The target was the IIA subunit of a fructose transporter from the phosphotransferase system (PTS) of Bacillota, and the binder was a 122-residue nanobody (VHH). All structures and effects reported here were computed from predicted models of the complex, and none was measured.

Target sequence: MIGIILTGHAQFASGLTSSMHLLAGEVEQYAYVDFPAGMDQYDLLEKIKQAKEQLSDCKEWILLTDIVGGTPFKMSVLYSMQEEHVRVLTGTSLPLLLQMVLSRSTIKNTDELIQSSIKEAAGSMVEFHAKDYQ

Starting nanobody: QVQLQESGGGLVQPGGSLRLSCSASGSTIIDYFLGWYRQALGKQRELVANILPDGNTGYIDSVKGRFTISRDNAKNMVYLQMNSLKPEDTAVYFCNAEYFDVKGGGRLYEYWGQGTQVTVSS

This is the structural model for those sequences.
């Protein structure tokens, strides 16, 4: 099973996890790590390491992060350079998180899971137009 | 395609201070991950301090409380204020910039300055 770890500024991770649990229920091999104001970037790195170690039945892990310019992203990239089979994404949305946790039971290839999940999440970003109901 | 040039190194007595500057050209640094590394004679290059686009800073334990990294995006400058210098701080200090090109598929680009010598000796 591919492990999923979500991290982001403030309550990005815990907030999205709360929404994901409401929509998808409890999920296995999943963890989140918040990055609150005042936390040291290397304390965050340690918490990311601990989260991965808790997902002991996994051989591959995906780190989902909020934004590219952020400490959660940088620490995740640093960790991925130190550890094999750790992948990093940024720009995480609730549709992306849902697709990851729901599709990994059938999509076992990590590259395929990542590519299909990004495509689905990007496709969910649409503007509603009232004309479309005519 | 940023070019980095360090300055402000020199000889200083133990307990003294130096301020290193890094001038960036060719691109604005606002979205860059910026850092200072050092390399002592016969040692591997090590991170000293970094400052990220979100404003977060990090330091190795041996310099915490003595060194301060900062950035001035308007002037395209990165600084390292070094106080309470010790002989073990003697090294060549390098400015580093990393850019994650989101539009280019998230590829990491890394740029280095040529270094400035800091010598702490009585």
């Amino acid at each position: 099973m591919i492990g999923i770890i979500l991290t982001g500024h403030a309550q990005f991770a815990s907030g999205l996890t709360s929404s994901m649990h409401l929509l998808a229920g409890e999920v296995e091999q999943y963890a989140y790590v918040d990055f609150p104001a005042g936390m040291d970037q290397y304390d965050l790195l340690e918490k990311i390491k601990q989260a991965k170690e808790q997902l002991s039945d996994c051989k591959e892990w995906i780190l989902l992060t909020d934004i590219v310019g952020g400490t959660p992203f940088k620490m995740s990239v640093l960790y991925s350079m130190q550890e094999e089979h750790v992948r990093v994404l940024t720009g995480t949305s609730l549709p992306l998180l849902l697709q990851m946790v729901l599709s990994r039971s059938t999509i076992k290839n990590t590259d395929e899971l990542i590519q299909s999940s990004i495509k689905e999440a990007a496709g969910s970003m649409v503007e509603f137009h009232a004309k479309d109901y005519q | 395609q940023v070019q980095l040039q360090e300055s402000g190194g020199g000889l200083v007595q133990p307990g003294g201070s130096l301020r290193l500057s890094c001038s960036a050209s060719g691109s604005t640094i606002i979205d860059y991950f910026l850092g200072w590394y050092r390399q002592a004679l016969g040692k591997q290059r090590e991170l000293v301090a970094n400052i990220l686009p979100d404003g977060n800073t990090g330091y190795i334990d041996s310099v915490k409380g003595r060194f301060t990294i900062s950035r001035d995006n308007a002037k395209n400058m990165v600084y390292l204020q070094m106080n309470s210098l010790k002989p073990e701080d003697t090294a060549v200090y390098f400015c580093n910039a990393e850019y994650f090109d989101v539009k280019g598929g998230g590829r990491l680009y890394e740029y280095w300055g040529q270094g400035t010598q800091v010598t702490v000796s009585s």

The site on the target comprised the Val68–Gly70 loop, helical residues from Thr71 to Val77, the Met39–Tyr42 segment, and strand residues His9 and Phe35. The starting nanobody met it mainly through its three complementarity-determining regions (CDRs). Residues are numbered sequentially along each chain rather than by an antibody scheme. Each candidate carried one nanobody mutation and was compared with the running best, initially the starting design.

## Candidate 1: Gly58→Trp

Predicted binding improved with Gly58→Trp in CDR2. Glycine had only grazed target Gln41 and Tyr42, whereas tryptophan lay against both. The broad indole probably covered surface that glycine left open, outweighing a lost contact between nanobody Asn56 and target Thr71. This candidate became the running best.

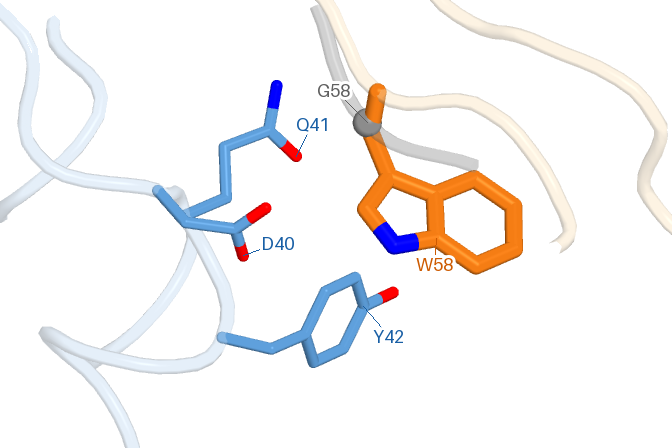
Gly58→Trp beside target Asp40, Gln41 and Tyr42, with the old side chain gray, the new one orange and target residues blue. Dashes in these pictures mark polar contacts in a single prediction; some don't hold up in repeat predictions, and the text doesn't count them.

## Candidate 2: Pro53→Ser

Predicted affinity for the Pro53→Ser variant went down. Both residues touched target Gly69, but nanobody Asn56 no longer rested against target Gln41. Proline restricts the backbone and may have helped to hold CDR2 in shape. It was retained.

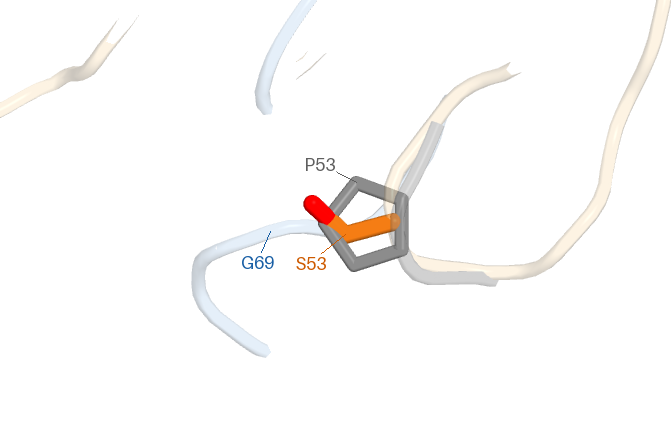
Pro53→Ser beside target Gly69.

## Candidate 3: Glu98→Asp

With Glu98→Asp in CDR3, the nanobody's modelled hold on the target loosened. The shorter acid still formed the salt bridge to target Lys74, so the contacts did not explain the decline. Glu98 stayed.

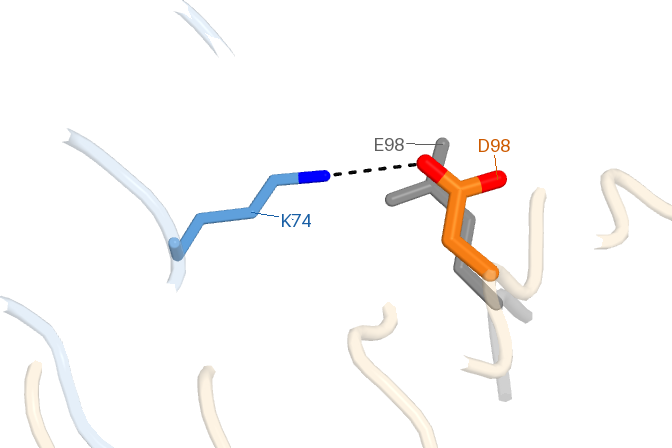
Glu98→Asp with target Lys74.

## Candidate 4: Leu108→Phe

Computed binding improved with Leu108→Phe in CDR3. Leucine had made only a marginal contact with target Met81, while phenylalanine settled against target Phe73 and Val77. The larger ring appeared better able to reach this hydrophobic patch. The mutation joined Trp58 in the running best.

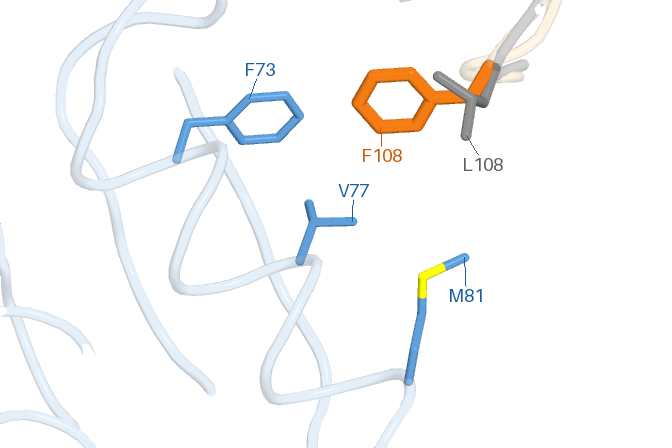
Leu108→Phe near target Phe73, Val77 and Met81.

## Candidate 5: Phe100→Met

Predicted affinity for the Phe100→Met variant fell sharply. Methionine kept this CDR3 position in contact with target Val68 and Phe73, but nanobody Phe108 lost touch with target Phe73 and Val77. A flexible chain may have been a poor substitute for a flat ring in this nonpolar cluster. Phe100 was kept.

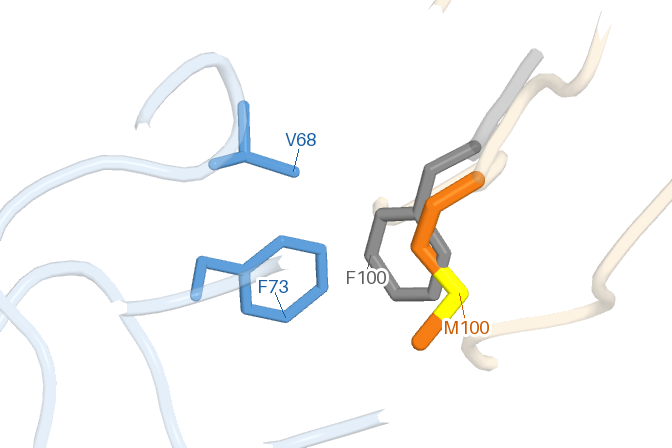
Phe100→Met with target Val68 and Phe73.

## Candidate 6: Phe100→Tyr

With Phe100→Tyr, the modelled hold on the target was essentially unchanged. Tyrosine gave up target Val68, kept Phe73, reached Val77, and both touched and hydrogen-bonded to Lys74. Nanobody Phe108 again lost its contacts with target Phe73 and Val77, so that loss alone was unlikely to explain the methionine result. Tyrosine's ring and new contacts may have compensated, but the running best kept Phe100.

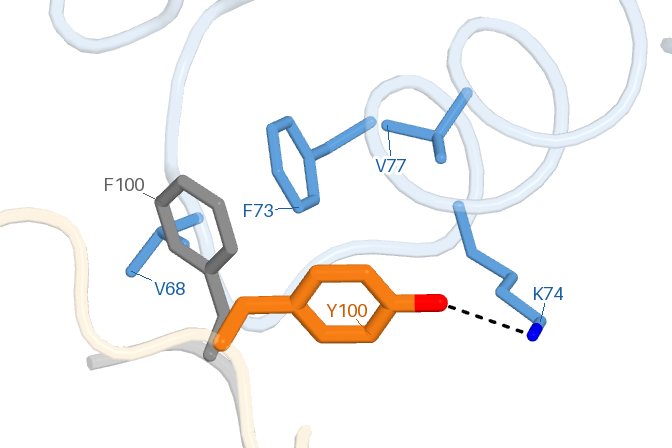
Phe100→Tyr among target Val68, Phe73, Lys74 and Val77.

## Candidate 7: Phe33→Leu

Predicted binding worsened greatly with Phe33→Leu in CDR1. Phenylalanine had lain against target Gly69, Phe73 and Lys74, and the leucine variant could not be placed reliably on the target. Hydrophobicity alone seemed insufficient here, perhaps because a flat ring fits more closely over an exposed glycine backbone. The mutation was discarded.

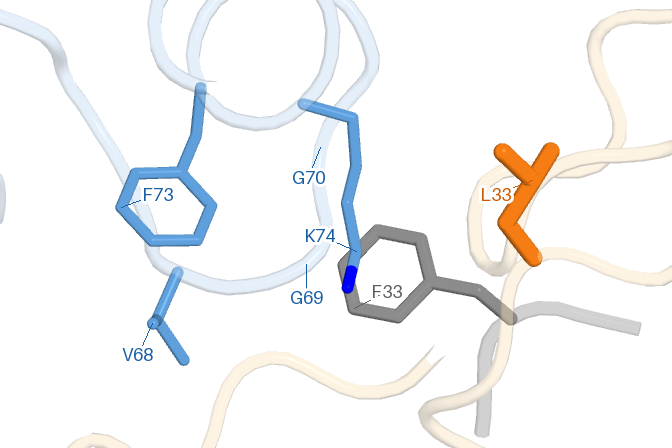
Phe33→Leu near target Gly69, Phe73 and Lys74.

## Candidate 8: Asp54→His

Predicted affinity for the Asp54→His variant dropped steeply. This CDR2 aspartate had nestled against target His9, Gly70 and Thr71, hydrogen-bonding to His9 and to both the side chain and backbone of Thr71. Its own backbone was hydrogen-bonded to that of target Gly69. The histidine variant gave no dependable binding geometry, plausibly because a bulkier, largely neutral ring could not reproduce the carboxylate's bonds. Asp54 remained.

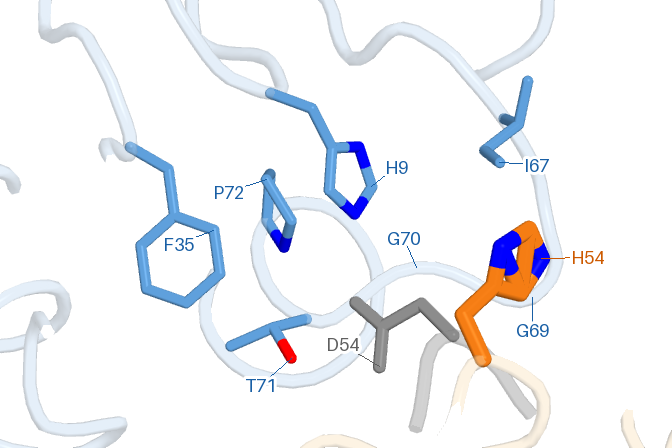
Asp54→His, overlaid on the earlier design's pose, near target His9, Gly69, Gly70 and Thr71.

## Candidate 9: Leu52→Phe

With Leu52→Phe in CDR2, the modelled hold on the target tightened. Phenylalanine preserved leucine's contacts with target Gln41, Thr71 and Lys74 and extended to Met75, while nanobody Phe108 gained a contact with target Lys74. The ring probably filled the space between Gln41 and the Thr71–Met75 helical surface more completely. It was carried forward with Trp58 and Phe108.

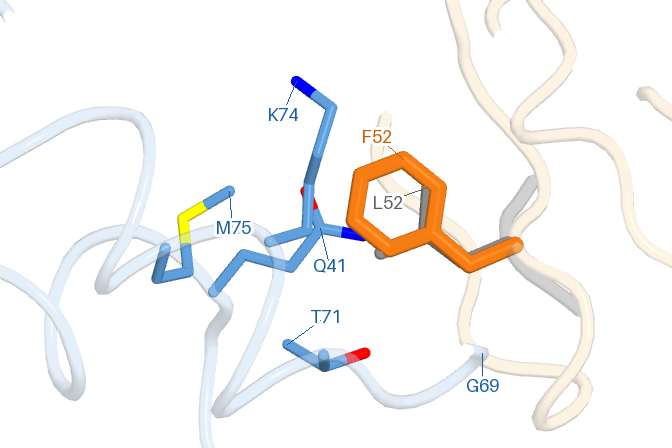
Leu52→Phe among target Gln41, Thr71, Lys74 and Met75.

## Candidate 10: Phe100→Asn

Computed binding worsened markedly with Phe100→Asn. The ring that had met target Val68 and Phe73 gave way to a small polar amide, and the model found no trustworthy arrangement of the complex. Together with the methionine and tyrosine results, this suggested a need for an aromatic side chain. The running best was unchanged.

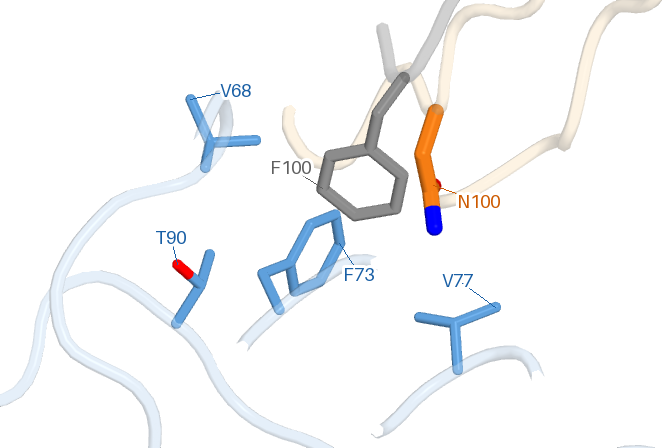
Phe100→Asn, overlaid on the earlier design's pose, near target Val68, Phe73 and Val77.

## Candidate 11: Phe52→Arg

Predicted affinity for the Phe52→Arg variant went down substantially. Phenylalanine had contacted target Gln41, Thr71, Lys74 and Met75, whereas the arginine variant's placement was uncertain. A positive charge was probably unwelcome in a space that had accepted nonpolar residues and bordered target Lys74. Phe52 was retained.

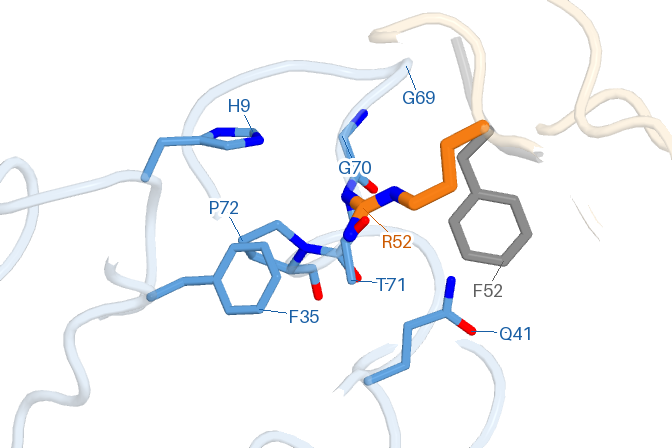
Phe52→Arg, overlaid on the earlier design's pose, near target Gln41, Gly69 and Thr71.

## Candidate 12: Phe33→Val

With Phe33→Val, the modelled hold on the target loosened greatly. In the running best, Phe33 lay against target Gly69 and Lys74. Valine, like leucine, left the complex without a reliable model, consistent with smaller aliphatic groups being unable to cover this surface. Phe33 stayed.

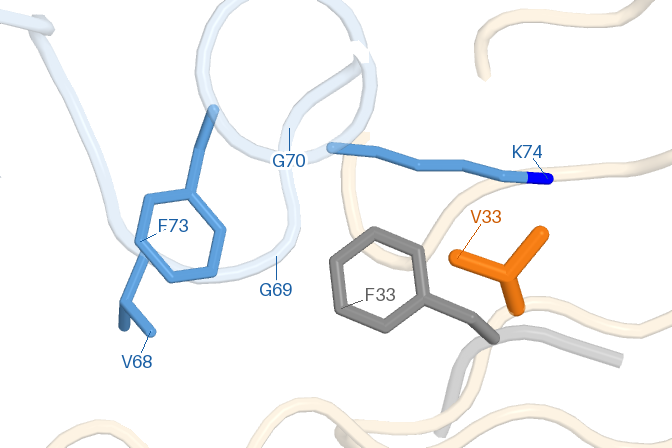
Phe33→Val near target Gly69, Phe73 and Lys74.

## Candidate 13: Asp54→Gly

Predicted binding deteriorated severely with Asp54→Gly. The mutation removed the carboxylate that had engaged target His9 and Thr71, and the variant could not be positioned with confidence. Because glycine adds no bulk, crowding alone seemed unlikely to account for the sensitivity of this position. The mutation was not adopted.

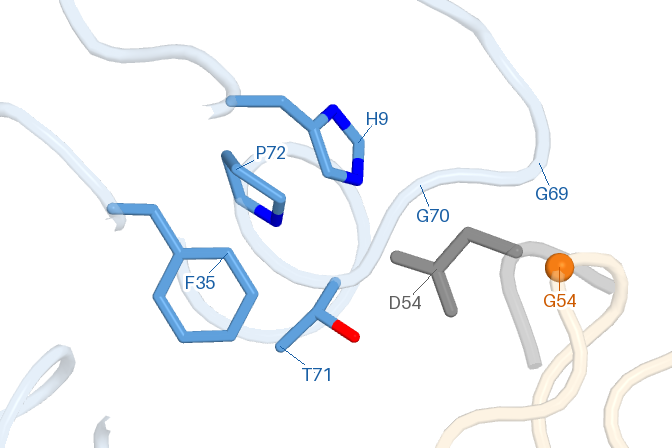
Asp54→Gly, overlaid on the earlier design's pose, near target His9, Gly69, Gly70 and Thr71.

## Candidate 14: Phe52→Trp

Predicted affinity for the Phe52→Trp variant went down. Tryptophan still met target Gln41, Thr71 and Lys74 but lost Met75, the contact that had also distinguished phenylalanine from leucine. The larger indole may have been unable to seat in the same way. Phe52 was kept.

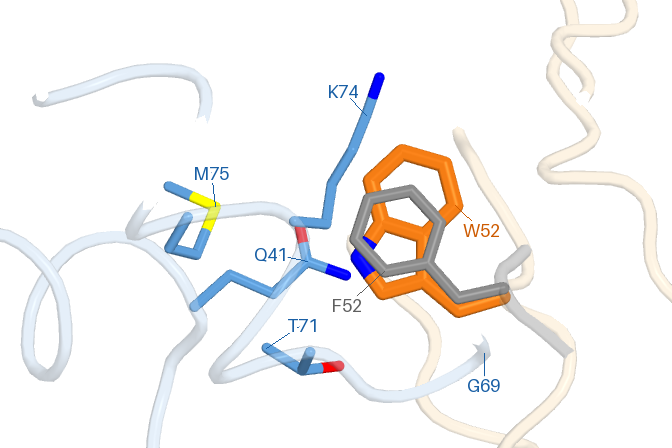
Phe52→Trp among target Gln41, Thr71, Lys74 and Met75.

## Candidate 15: Trp58→Ala

With Trp58→Ala, the modelled hold on the target loosened. Alanine touched target Gln41 and Tyr42 just as tryptophan had, but a methyl group presumably buried much less of their surface. This agreed with the earlier advantage of tryptophan over glycine, and Trp58 remained.

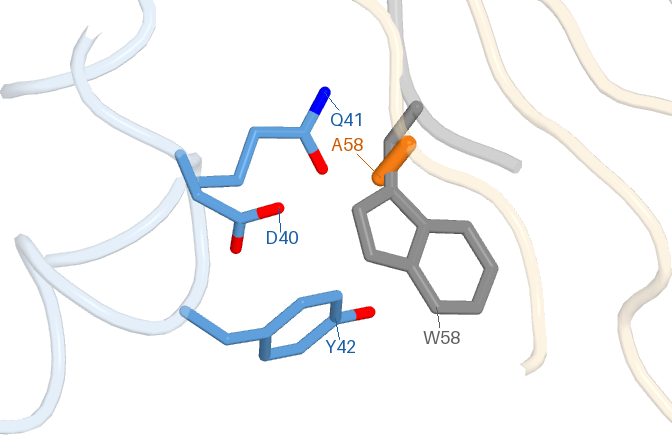
Trp58→Ala beside target Asp40, Gln41 and Tyr42.

## Candidate 16: Glu98→Asp

Predicted binding held about level with Glu98→Asp, now tested alongside Phe52 and Phe108. Aspartate kept the salt bridge to target Lys74 and also lay against that residue, while nanobody Phe108 lost its contacts with target Phe73 and Val77. The contacts gave no clear reason why the same mutation had been unfavorable earlier. The running best kept Glu98.

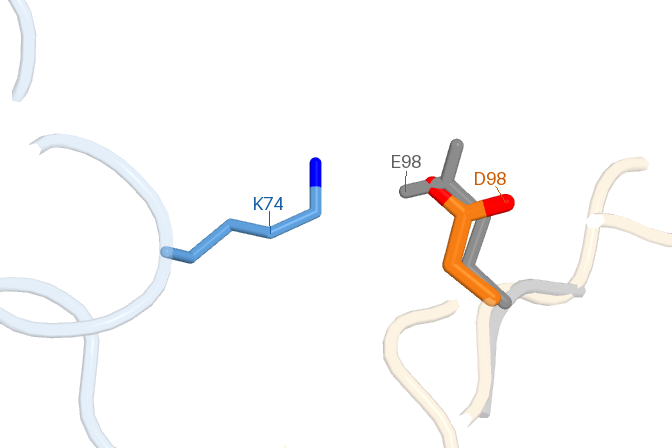
Glu98→Asp with target Lys74.

## Candidate 17: Asp54→Ser

Predicted affinity for the Asp54→Ser variant fell sharply, and no credible model of its complex emerged. Serine can form hydrogen bonds, but its short, neutral side chain apparently could not replace a carboxylate engaging target His9 and Thr71 together. Asp54 was retained.

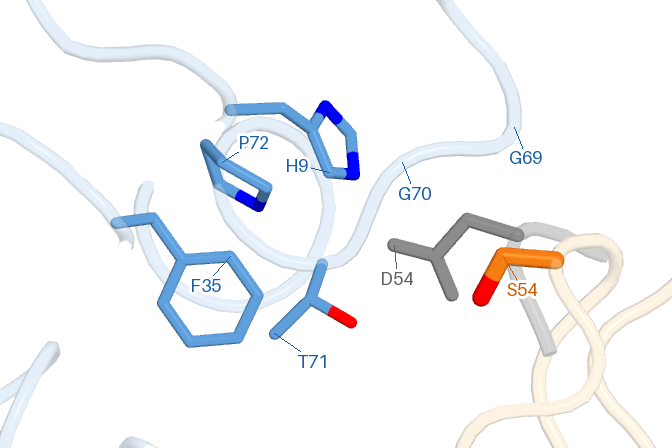
Asp54→Ser, overlaid on the earlier design's pose, near target His9, Gly69, Gly70 and Thr71.

## Final design and target preferences

The best design overall was candidate 9, which combined Gly58→Trp, Leu108→Phe and Leu52→Phe. Its interface was modelled with confidence, and its predicted binding was far better than that of the starting nanobody.

Final sequence: QVQLQESGGGLVQPGGSLRLSCSASGSTIIDYFLGWYRQALGKQRELVANIFPDGNTWYIDSVKGRFTISRDNAKNMVYLQMNSLKPEDTAVYFCNAEYFDVKGGGRFYEYWGQGTQVTVSS

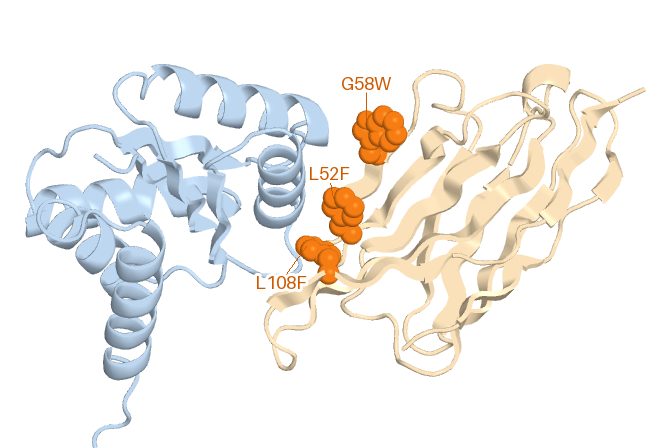
The final complex, with the target pale blue, the nanobody pale orange and side chains that differ from the start as orange spheres.

The predictions favored a polar anchor accompanied by well-fitted aromatic rings. The anchor was nanobody Asp54, bonded to target His9 and Thr71, and histidine, glycine and serine were all very poor replacements. Phe33 over target Gly69 and Lys74, and an aromatic residue at position 100 against target Phe73, appeared similarly important, with phenylalanine and tyrosine comparable at 100.

The predicted gains came from larger rings that extended contact: Trp58 against target Gln41 and Tyr42, Phe108 against Phe73 and Val77, and Phe52 reaching Met75. Size had a limit at position 52, where tryptophan fared worse than phenylalanine. Proline was preferred to serine at 53, and glutamate was the safer of the two acids at 98 opposite target Lys74. The models argued most strongly against losing the aspartate at 54, replacing the rings at 33 or 100 with nonaromatic side chains, and placing arginine at 52.